The most distinctive feature of this site is a phenylalanine, a bulky aromatic side chain sitting in a loop where a binder can reach it. The target is signal peptidase I from Oikeobacillus pervagus, and the sequence shown may be one domain of it. The binder is a nanobody. Both chains are numbered straight along the sequences shown, so antibody numbering schemes don't apply.

Target: MTPTIQNEQKIQVDKKYYQDTPVKRGDIVLFEKEGEDFDQHAKRVIGLPNEMLEFKDGTVYIDGEKLSKKYHFNHVEGEAIQLKKNEYFVIGDNALSSKDSRHFGPLQEEEILGKVIIEED

Starting binder: QVQLQESGGGLVQAGGSLRLSCAASGSLEKLDILGWYRQAPGKLRELVAAINSDGDTKYADSVKGRFTISRDNAKNTVYLQMNSLKAEDTAVYYCNAKRFKDNILTIYWGQGTQVTVSS

The phenylalanine is Phe38 of the target. In the starting model, binder residues Ile33, Leu47, Ala50 and Lys58 all pack against it. The binder's long CDR3 loop lies along a target strand, pairing backbone to backbone with Ile11, Val13 and Lys15. Every structure and binding effect described here is computed, not measured.

Each round changes the current lead, and a variant replaces that lead only if it is predicted to bind better.

## Round 1: L105M

Q: How does L105M, in the middle of CDR3, alter the way the binder recognises the target?

A: Recognition is predicted to stay about the same, so the starting design remains the current lead. Leu105 pairs through its backbone with target Val13 and packs on target Lys15 and Leu30. Met105 keeps all of that and adds packing on Val13. Swapping one flexible, greasy side chain for another of similar size probably changes little.

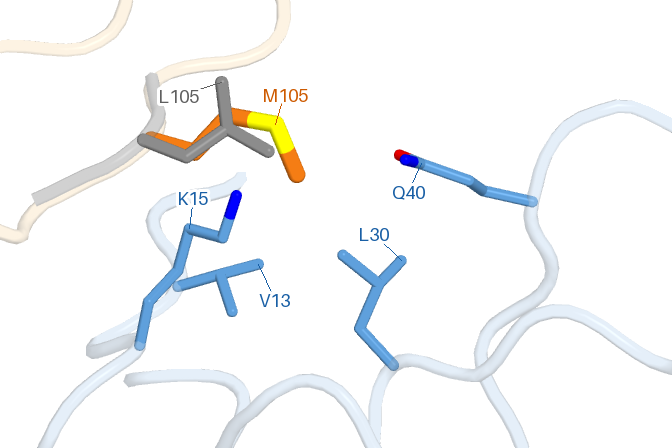
Close-up of L105M, with the old side chain in gray, the new one in orange, and target residues Val13, Lys15, Leu30 and Gln40 in blue. Throughout, dashed lines are the polar contacts of just the one model drawn; some don't hold up in repeat predictions, and the text doesn't count them.

## Round 2: I104W

Q: After I104W, in CDR3, does the binder bind the target more or less avidly?

A: More avidly, according to the prediction, and Trp104 enters the current lead. Ile104 packs on target Gln12 and Asp14. Trp104 covers both and also reaches Val13 and Ile117. Elsewhere, binder Tyr37 gains a hydrogen bond to target Asp39, while binder Phe100 loses its packing on Lys15. The larger aromatic surface is a likely reason for the gain.

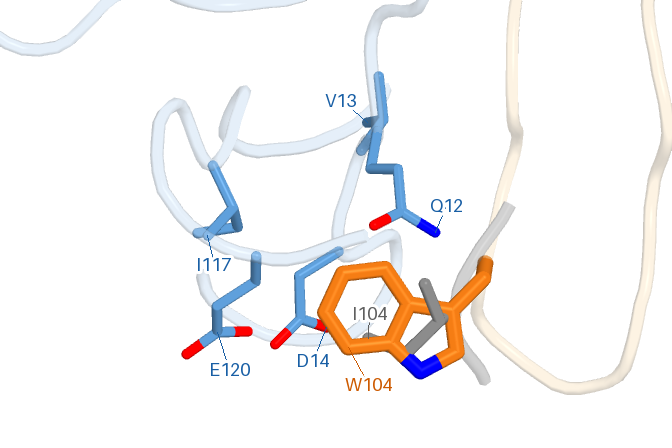
Close-up of I104W beside target residues Gln12, Val13, Asp14, Ile117 and Glu120.

## Round 3: K98L/F100Q/T106H

Q: Would K98L/F100Q/T106H, three mutations in CDR3, leave the binder binding the target any differently from the current lead?

A: Yes, more weakly, the model suggests, so the lead stands. Lys98 packs on target Gln40, and Leu98 hardly reaches it. Gln100 gains a hydrogen bond to target Lys15, where Phe100 had only slight contact. His106 keeps the packing on Lys10 and adds Gln12. Binder Lys58 also loses a hydrogen bond to the backbone of target Asp37. The losses at Lys98 and Lys58 may outweigh the gains, but the three mutations can't be separated.

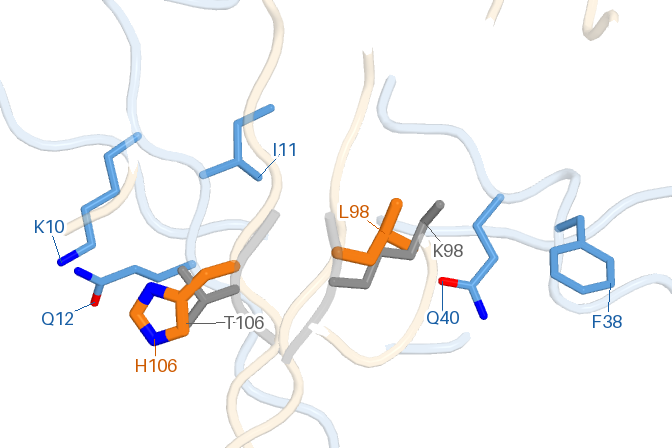
Close-up of T106H and K98L beside target residues Lys10, Ile11, Gln12, Phe38 and Gln40.

## Round 4: W104S

Q: Would W104S, at the CDR3 position changed in Round 2, make the binder better?

A: Probably not; it is predicted to be worse, and Trp104 stays. Trp104 packs on target Gln12, Val13, Asp14 and Ile117. The model can't place the serine variant dependably, so its new contacts can't be read. Serine is small and polar, and it probably can't replace the surface that tryptophan covers.

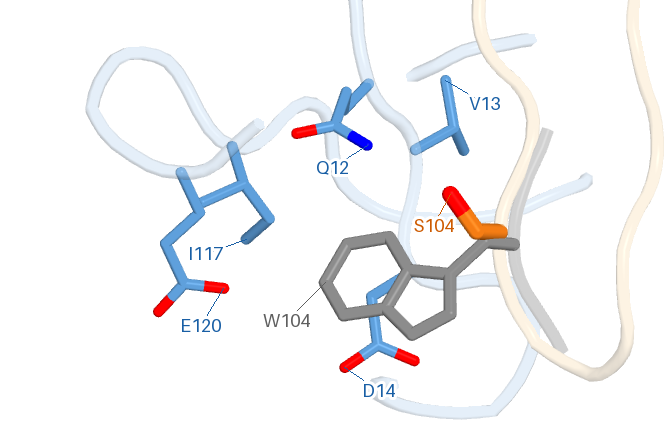
Close-up of W104S, laid onto the earlier design's pose, beside target residues Gln12, Val13, Asp14, Ile117 and Glu120.

## Round 5: N103Y/W104Y/L105V

Q: For binding to the target, is the N103Y/W104Y/L105V variant, with three neighbouring CDR3 residues changed, an upgrade or a downgrade?

A: A downgrade, and a large one by prediction, so the lead is kept. Before the change, Asn103 bonds to target Asp14 and pairs with Lys15, Trp104 covers its four-residue patch, and Leu105 pairs with Val13. No trustworthy placement emerges for the new residues. The contacts therefore don't show which mutation does the harm.

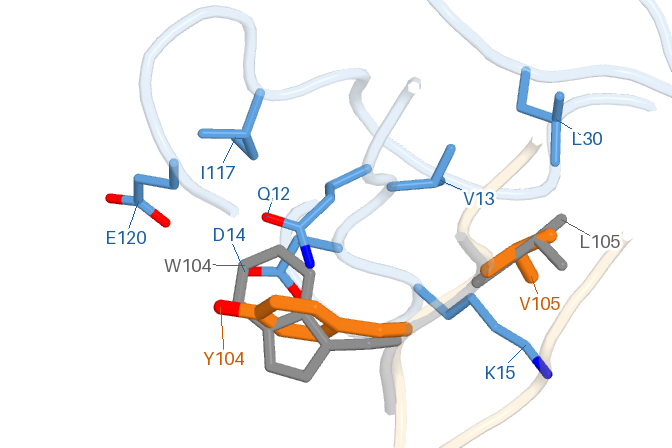
Close-up of W104Y and L105V, laid onto the earlier design's pose, beside target residues Gln12, Val13, Asp14, Lys15, Leu30, Ile117 and Glu120.

## Round 6: F100D/K101L/L105Y

Q: I'm sorry to bother you, but could you say whether F100D/K101L/L105Y, all in CDR3, is a favourable change for binding the target?

A: Yes, very favourable by prediction, and all three mutations join the current lead. Phe100 barely meets target Lys15, whereas Asp100 forms a salt bridge with it. Lys101 has no steady contact, while Leu101 makes a hydrogen bond to Lys15 through its own backbone. Tyr105 keeps its predecessor's contacts and adds packing on Val13 and Gln40, plus a hydrogen bond to Gln40. Opposite charges meeting at Lys15 probably help, though the three contributions aren't separated.

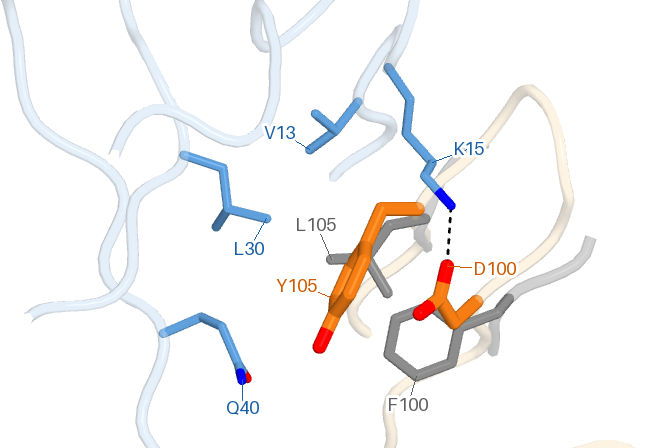
Close-up of L105Y and F100D beside target residues Val13, Lys15, Leu30 and Gln40.

## Round 7: L101F/Y108P

Q: How does L101F/Y108P, with one mutation mid-CDR3 and one near its end, alter the way the binder recognises the target?

A: Recognition is predicted to worsen sharply, and the lead is unchanged. Leu101 offers its backbone bond to target Lys15, and Tyr108 packs on target Lys10. Neither replacement can be placed reliably. Proline is rigid and may disturb the loop, but the pair was tested together, so the blame can't be assigned.

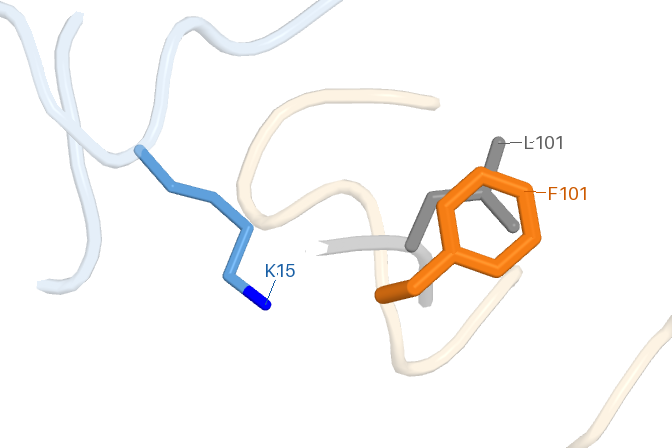
Close-up of L101F, laid onto the earlier design's pose, beside target residue Lys15.

## Round 8: A50M

Q: After A50M, in CDR2, does the binder bind the target more or less avidly?

A: Less avidly, the prediction says, so Ala50 stays. Both Ala50 and Met50 pack on target Phe38, but other contacts shift. Binder Tyr37 loses its hydrogen bond to Asp39, Arg45 loses its backbone pairing with Ser97, and Leu44 trades His103 for Ser97. The longer side chain may be too big for this spot and push its surroundings out of place.

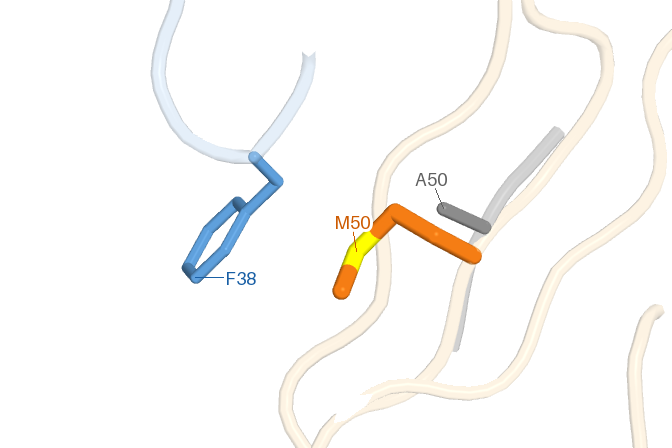
Close-up of A50M beside target residue Phe38.

## Round 9: A50W/N52V/I107Y

Q: Would A50W/N52V/I107Y, two mutations in CDR2 and one in CDR3, leave the binder binding the target any differently from the current lead?

A: Yes, much more weakly, by prediction, and the lead holds. The new side chains do make contacts: Trp50 bonds to the backbone of target Asp37, and Tyr107 packs on Val13 and bonds to Gln40. Val52 still packs on Phe38. Yet binder Tyr37, Lys58 and Lys98 lose contacts with Asp39, Phe38 and Gln40 respectively. Added bulk may cost more than it earns, though no single mutation is isolated.

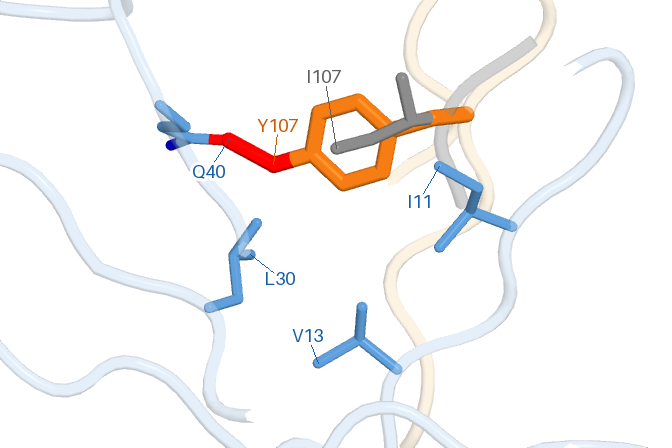
Close-up of I107Y beside target residues Ile11, Val13, Leu30 and Gln40.

## Round 10: L101P/N103F/Y105E

Q: Would L101P/N103F/Y105E, three mutations in CDR3, make the binder better?

A: Probably not; it looks far worse in the prediction, and the lead remains. The originals are all engaged: Leu101 and Asn103 with target Lys15, Asn103 also with Lys16, and Tyr105 with Val13, Lys15, Leu30 and Gln40. The replacements have no dependable placement. Glu105 puts a charge where an aromatic ring had packed, which may contribute, but the trio can't be untangled.

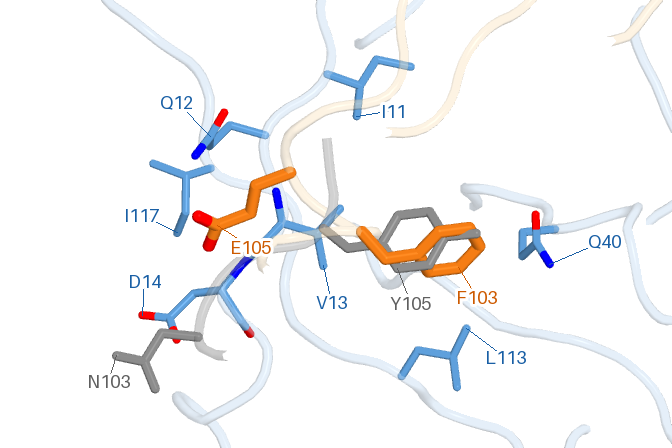
Close-up of Y105E and N103F, laid onto the earlier design's pose, beside target residues Ile11, Gln12, Val13, Asp14, Gln40, Leu113 and Ile117.

## Round 11: N103I/I107F

Q: For binding to the target, is the N103I/I107F variant, changed at two CDR3 positions, an upgrade or a downgrade?

A: A downgrade, by prediction, and the lead stays. Ile103 keeps the backbone pairing with target Lys15 but swaps a hydrogen bond to Lys16 for packing. Phe107 keeps its pairing with Ile11 and packs more widely, on Val13, Leu30 and Gln40. Binder Lys98 loses its bond to the backbone of Phe38. Losing Asn103's polar group may matter, since isoleucine can't replace that bond.

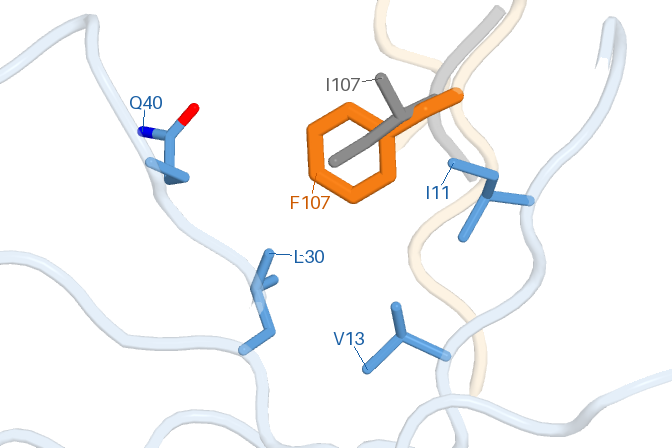
Close-up of I107F beside target residues Ile11, Val13, Leu30 and Gln40.

## Round 12: D54G

Q: I'm sorry to bother you again, but is D54G, in CDR2, a favourable change for binding the target?

A: Neutral, by prediction, neither favourable nor harmful, so Asp54 is kept. Neither residue has a steady contact with the target. The only shift is that binder Leu44 packs on Ser97. A position that doesn't touch the target probably has little influence here.

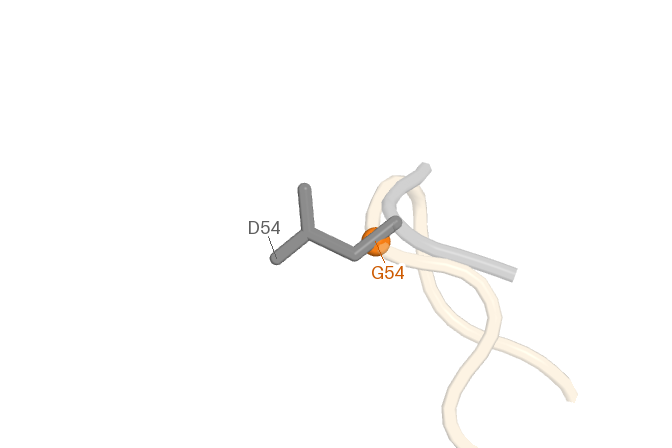
Close-up of D54G, where no target residue is close enough to be drawn.

## Round 13: K98R/T106I

Q: How does K98R/T106I, with mutations at two CDR3 positions, alter the way the binder recognises the target?

A: Recognition is predicted to improve, and both mutations enter the current lead. Arg98 keeps its bond and packing on target Gln40 but gives up a bond to the backbone of Phe38. Ile106 still packs on Lys10 and loses a bond to Gln12. In return, binder Tyr37 bonds to the backbone of Gln40, and Gln111 packs on Gln9. These mixed changes don't clearly explain the gain or divide it between the two.

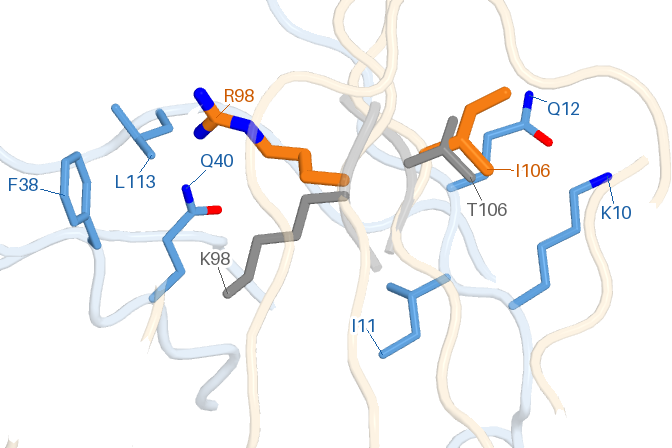
Close-up of K98R and T106I beside target residues Lys10, Ile11, Gln12, Phe38, Gln40 and Leu113.

## Round 14: A50V/R98K/Y105A

Q: After A50V/R98K/Y105A, one mutation in CDR2 and two in CDR3, does the binder bind the target more or less avidly?

A: Far less avidly, it is predicted, so the lead is unchanged. Val50 still packs on target Phe38. Lys98 packs on Gln40 without Arg98's hydrogen bond. Ala105 keeps the backbone pairing with Val13 but no longer reaches Leu30 or Leu113. The small alanine probably leaves part of the surface uncovered, though the other two mutations may also contribute.

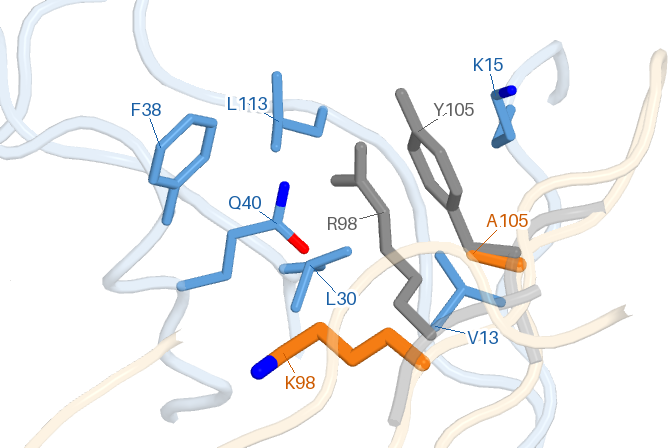
Close-up of Y105A and R98K beside target residues Val13, Lys15, Leu30, Phe38, Gln40 and Leu113.

## Round 15: N52E/D100A/Y105M

Q: Would N52E/D100A/Y105M, one mutation in CDR2 and two in CDR3, leave the binder binding the target any differently from the current lead?

A: Yes, far more weakly, by prediction, and the lead stands. Asn52 packs on target Phe38, Asp100 holds the salt bridge to Lys15, and Tyr105 covers Val13, Lys15, Leu30 and Leu113. The model can't settle the new residues. Uncharged Ala100 can't form a salt bridge, which is one likely cost among three combined changes.

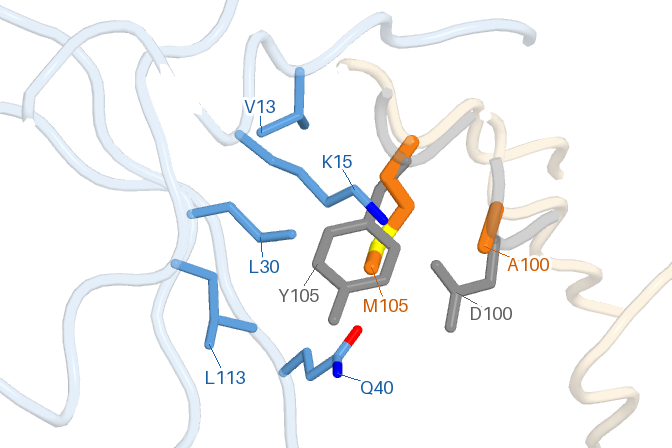
Close-up of Y105M and D100A beside target residues Val13, Lys15, Leu30, Gln40 and Leu113.

## Round 16: A50F/D100Q/I107Y

Q: Would A50F/D100Q/I107Y, one mutation in CDR2 and two in CDR3, make the binder better?

A: Probably not; the prediction is far worse, and the lead stays. Phe50 still packs on target Phe38, and Tyr107 gains packing on Val13 and a bond to Gln40. But Gln100 has only slight contact with Lys15, and binder Tyr37, Asn52 and Gln111 each lose a contact. Losing the charge at position 100 probably hurts, though its share is unknown.

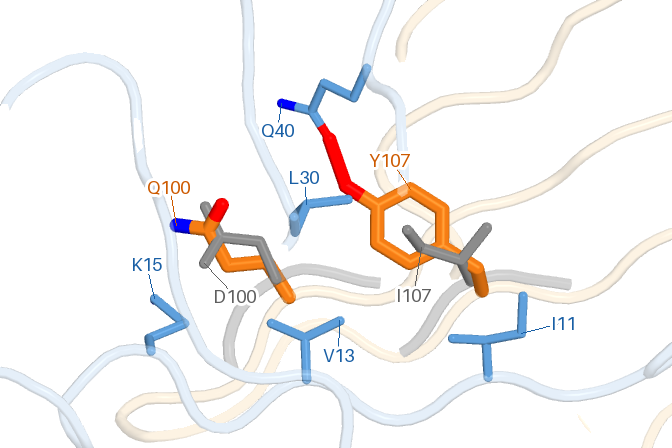
Close-up of I107Y and D100Q beside target residues Ile11, Val13, Lys15, Leu30 and Gln40.

## Round 17: K30S

Q: For binding to the target, is the K30S variant, changed in CDR1, an upgrade or a downgrade?

A: Neither; it is predicted to be a sideways move, and Lys30 is kept. Neither side chain has a steady contact with the target. Binder Gln39 gains a bond to the backbone of target Ser97, with no clear benefit. The distance from the interface probably explains the small effect.

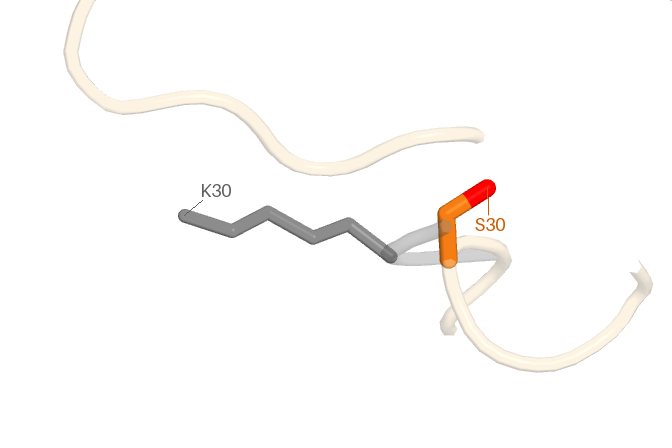
Close-up of K30S, where no target residue is close enough to be drawn.

## Round 18: W104Y

Q: I'm sorry to trouble you once more, but is W104Y, a single mutation in CDR3, favourable for binding the target?

A: Neutral, by prediction, so Trp104 remains in the lead. Tyr104 still packs on target Gln12, Val13 and Asp14, losing only Ile117. Binder Gln39 also gains a bond to the backbone of Ser97. One large aromatic ring probably substitutes well enough for another.

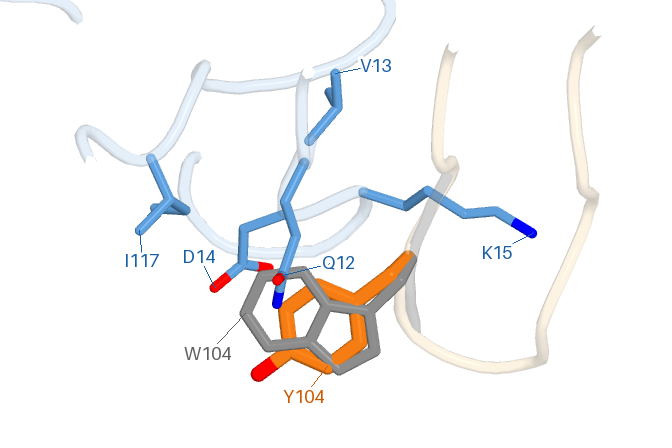
Close-up of W104Y beside target residues Gln12, Val13, Asp14, Lys15 and Ile117.

## Round 19: D100Q/Y105W

Q: How does D100Q/Y105W, a pair of CDR3 mutations, alter the way the binder recognises the target?

A: Recognition is predicted to worsen sharply, and the lead is retained. Gln100 loses the salt bridge and barely meets target Lys15. Trp105 keeps the backbone pairing with Val13 and the packing on Val13, Lys15 and Leu30, but loses Leu113. The missing charge is a likely cause, though Trp105 may share the blame.

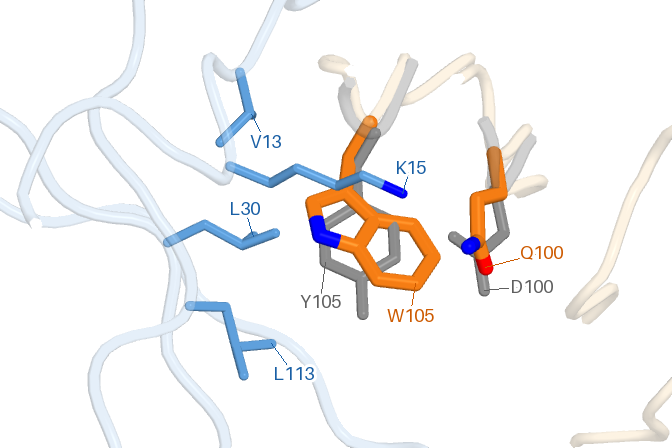
Close-up of Y105W and D100Q beside target residues Val13, Lys15, Leu30 and Leu113.

## Where the design ends up

The overall best is the lead set in Round 13. It differs from the start by K98R/F100D/K101L/I104W/L105Y/T106I, all in CDR3, and is predicted to bind far better than the starting design.

Final binder: QVQLQESGGGLVQAGGSLRLSCAASGSLEKLDILGWYRQAPGKLRELVAAINSDGDTKYADSVKGRFTISRDNAKNTVYLQMNSLKAEDTAVYYCNARRDLDNWYIIYWGQGTQVTVSS

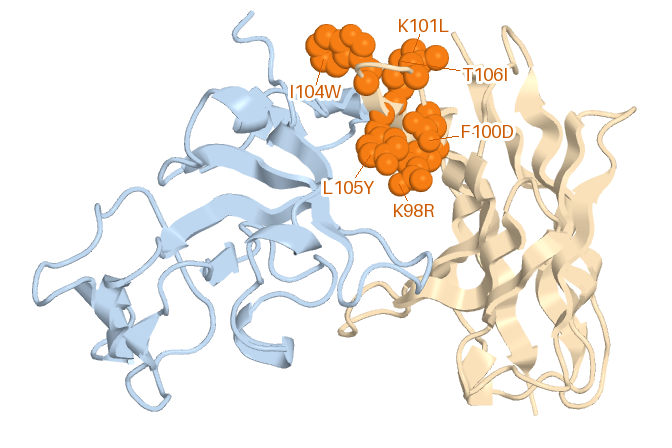
The whole final complex, with the target in pale blue, the binder in pale orange, and the side chains that differ from the start as orange spheres.

## What this target wants from a binder

The predictions favor a CDR3 that pairs along the target strand at Ile11, Val13 and Lys15, with side chains suited to each neighbour. Position 104 has the clearest evidence: a large aromatic, Trp or Tyr, is favored over Ile or Ser against Gln12, Val13 and Asp14.

At position 100, the predictions favor an acidic residue facing the target's Lys15. Every variant that removes Asp100 falls far behind, though always with other mutations present. Position 105 seems to suit Tyr, which packs across Val13, Lys15, Leu30 and Leu113. Leu and Met were interchangeable there early on, but every later replacement of Tyr did badly in combination.

Leu101 and Asn103 are best left alone on present evidence, as is Ile107, where larger aromatics gain contacts but never a better prediction. Arg98 and Ile106 are favored only as a pair.

Near Phe38, keep position 50 small: Met alone is predicted to hurt, and Val, Phe and Trp all appear in poor combinations. Positions 30 and 54 look free to vary, at least for the changes tried. Above all, avoid judging a mutation by added contacts alone, because several variants here gain contacts and still lose ground.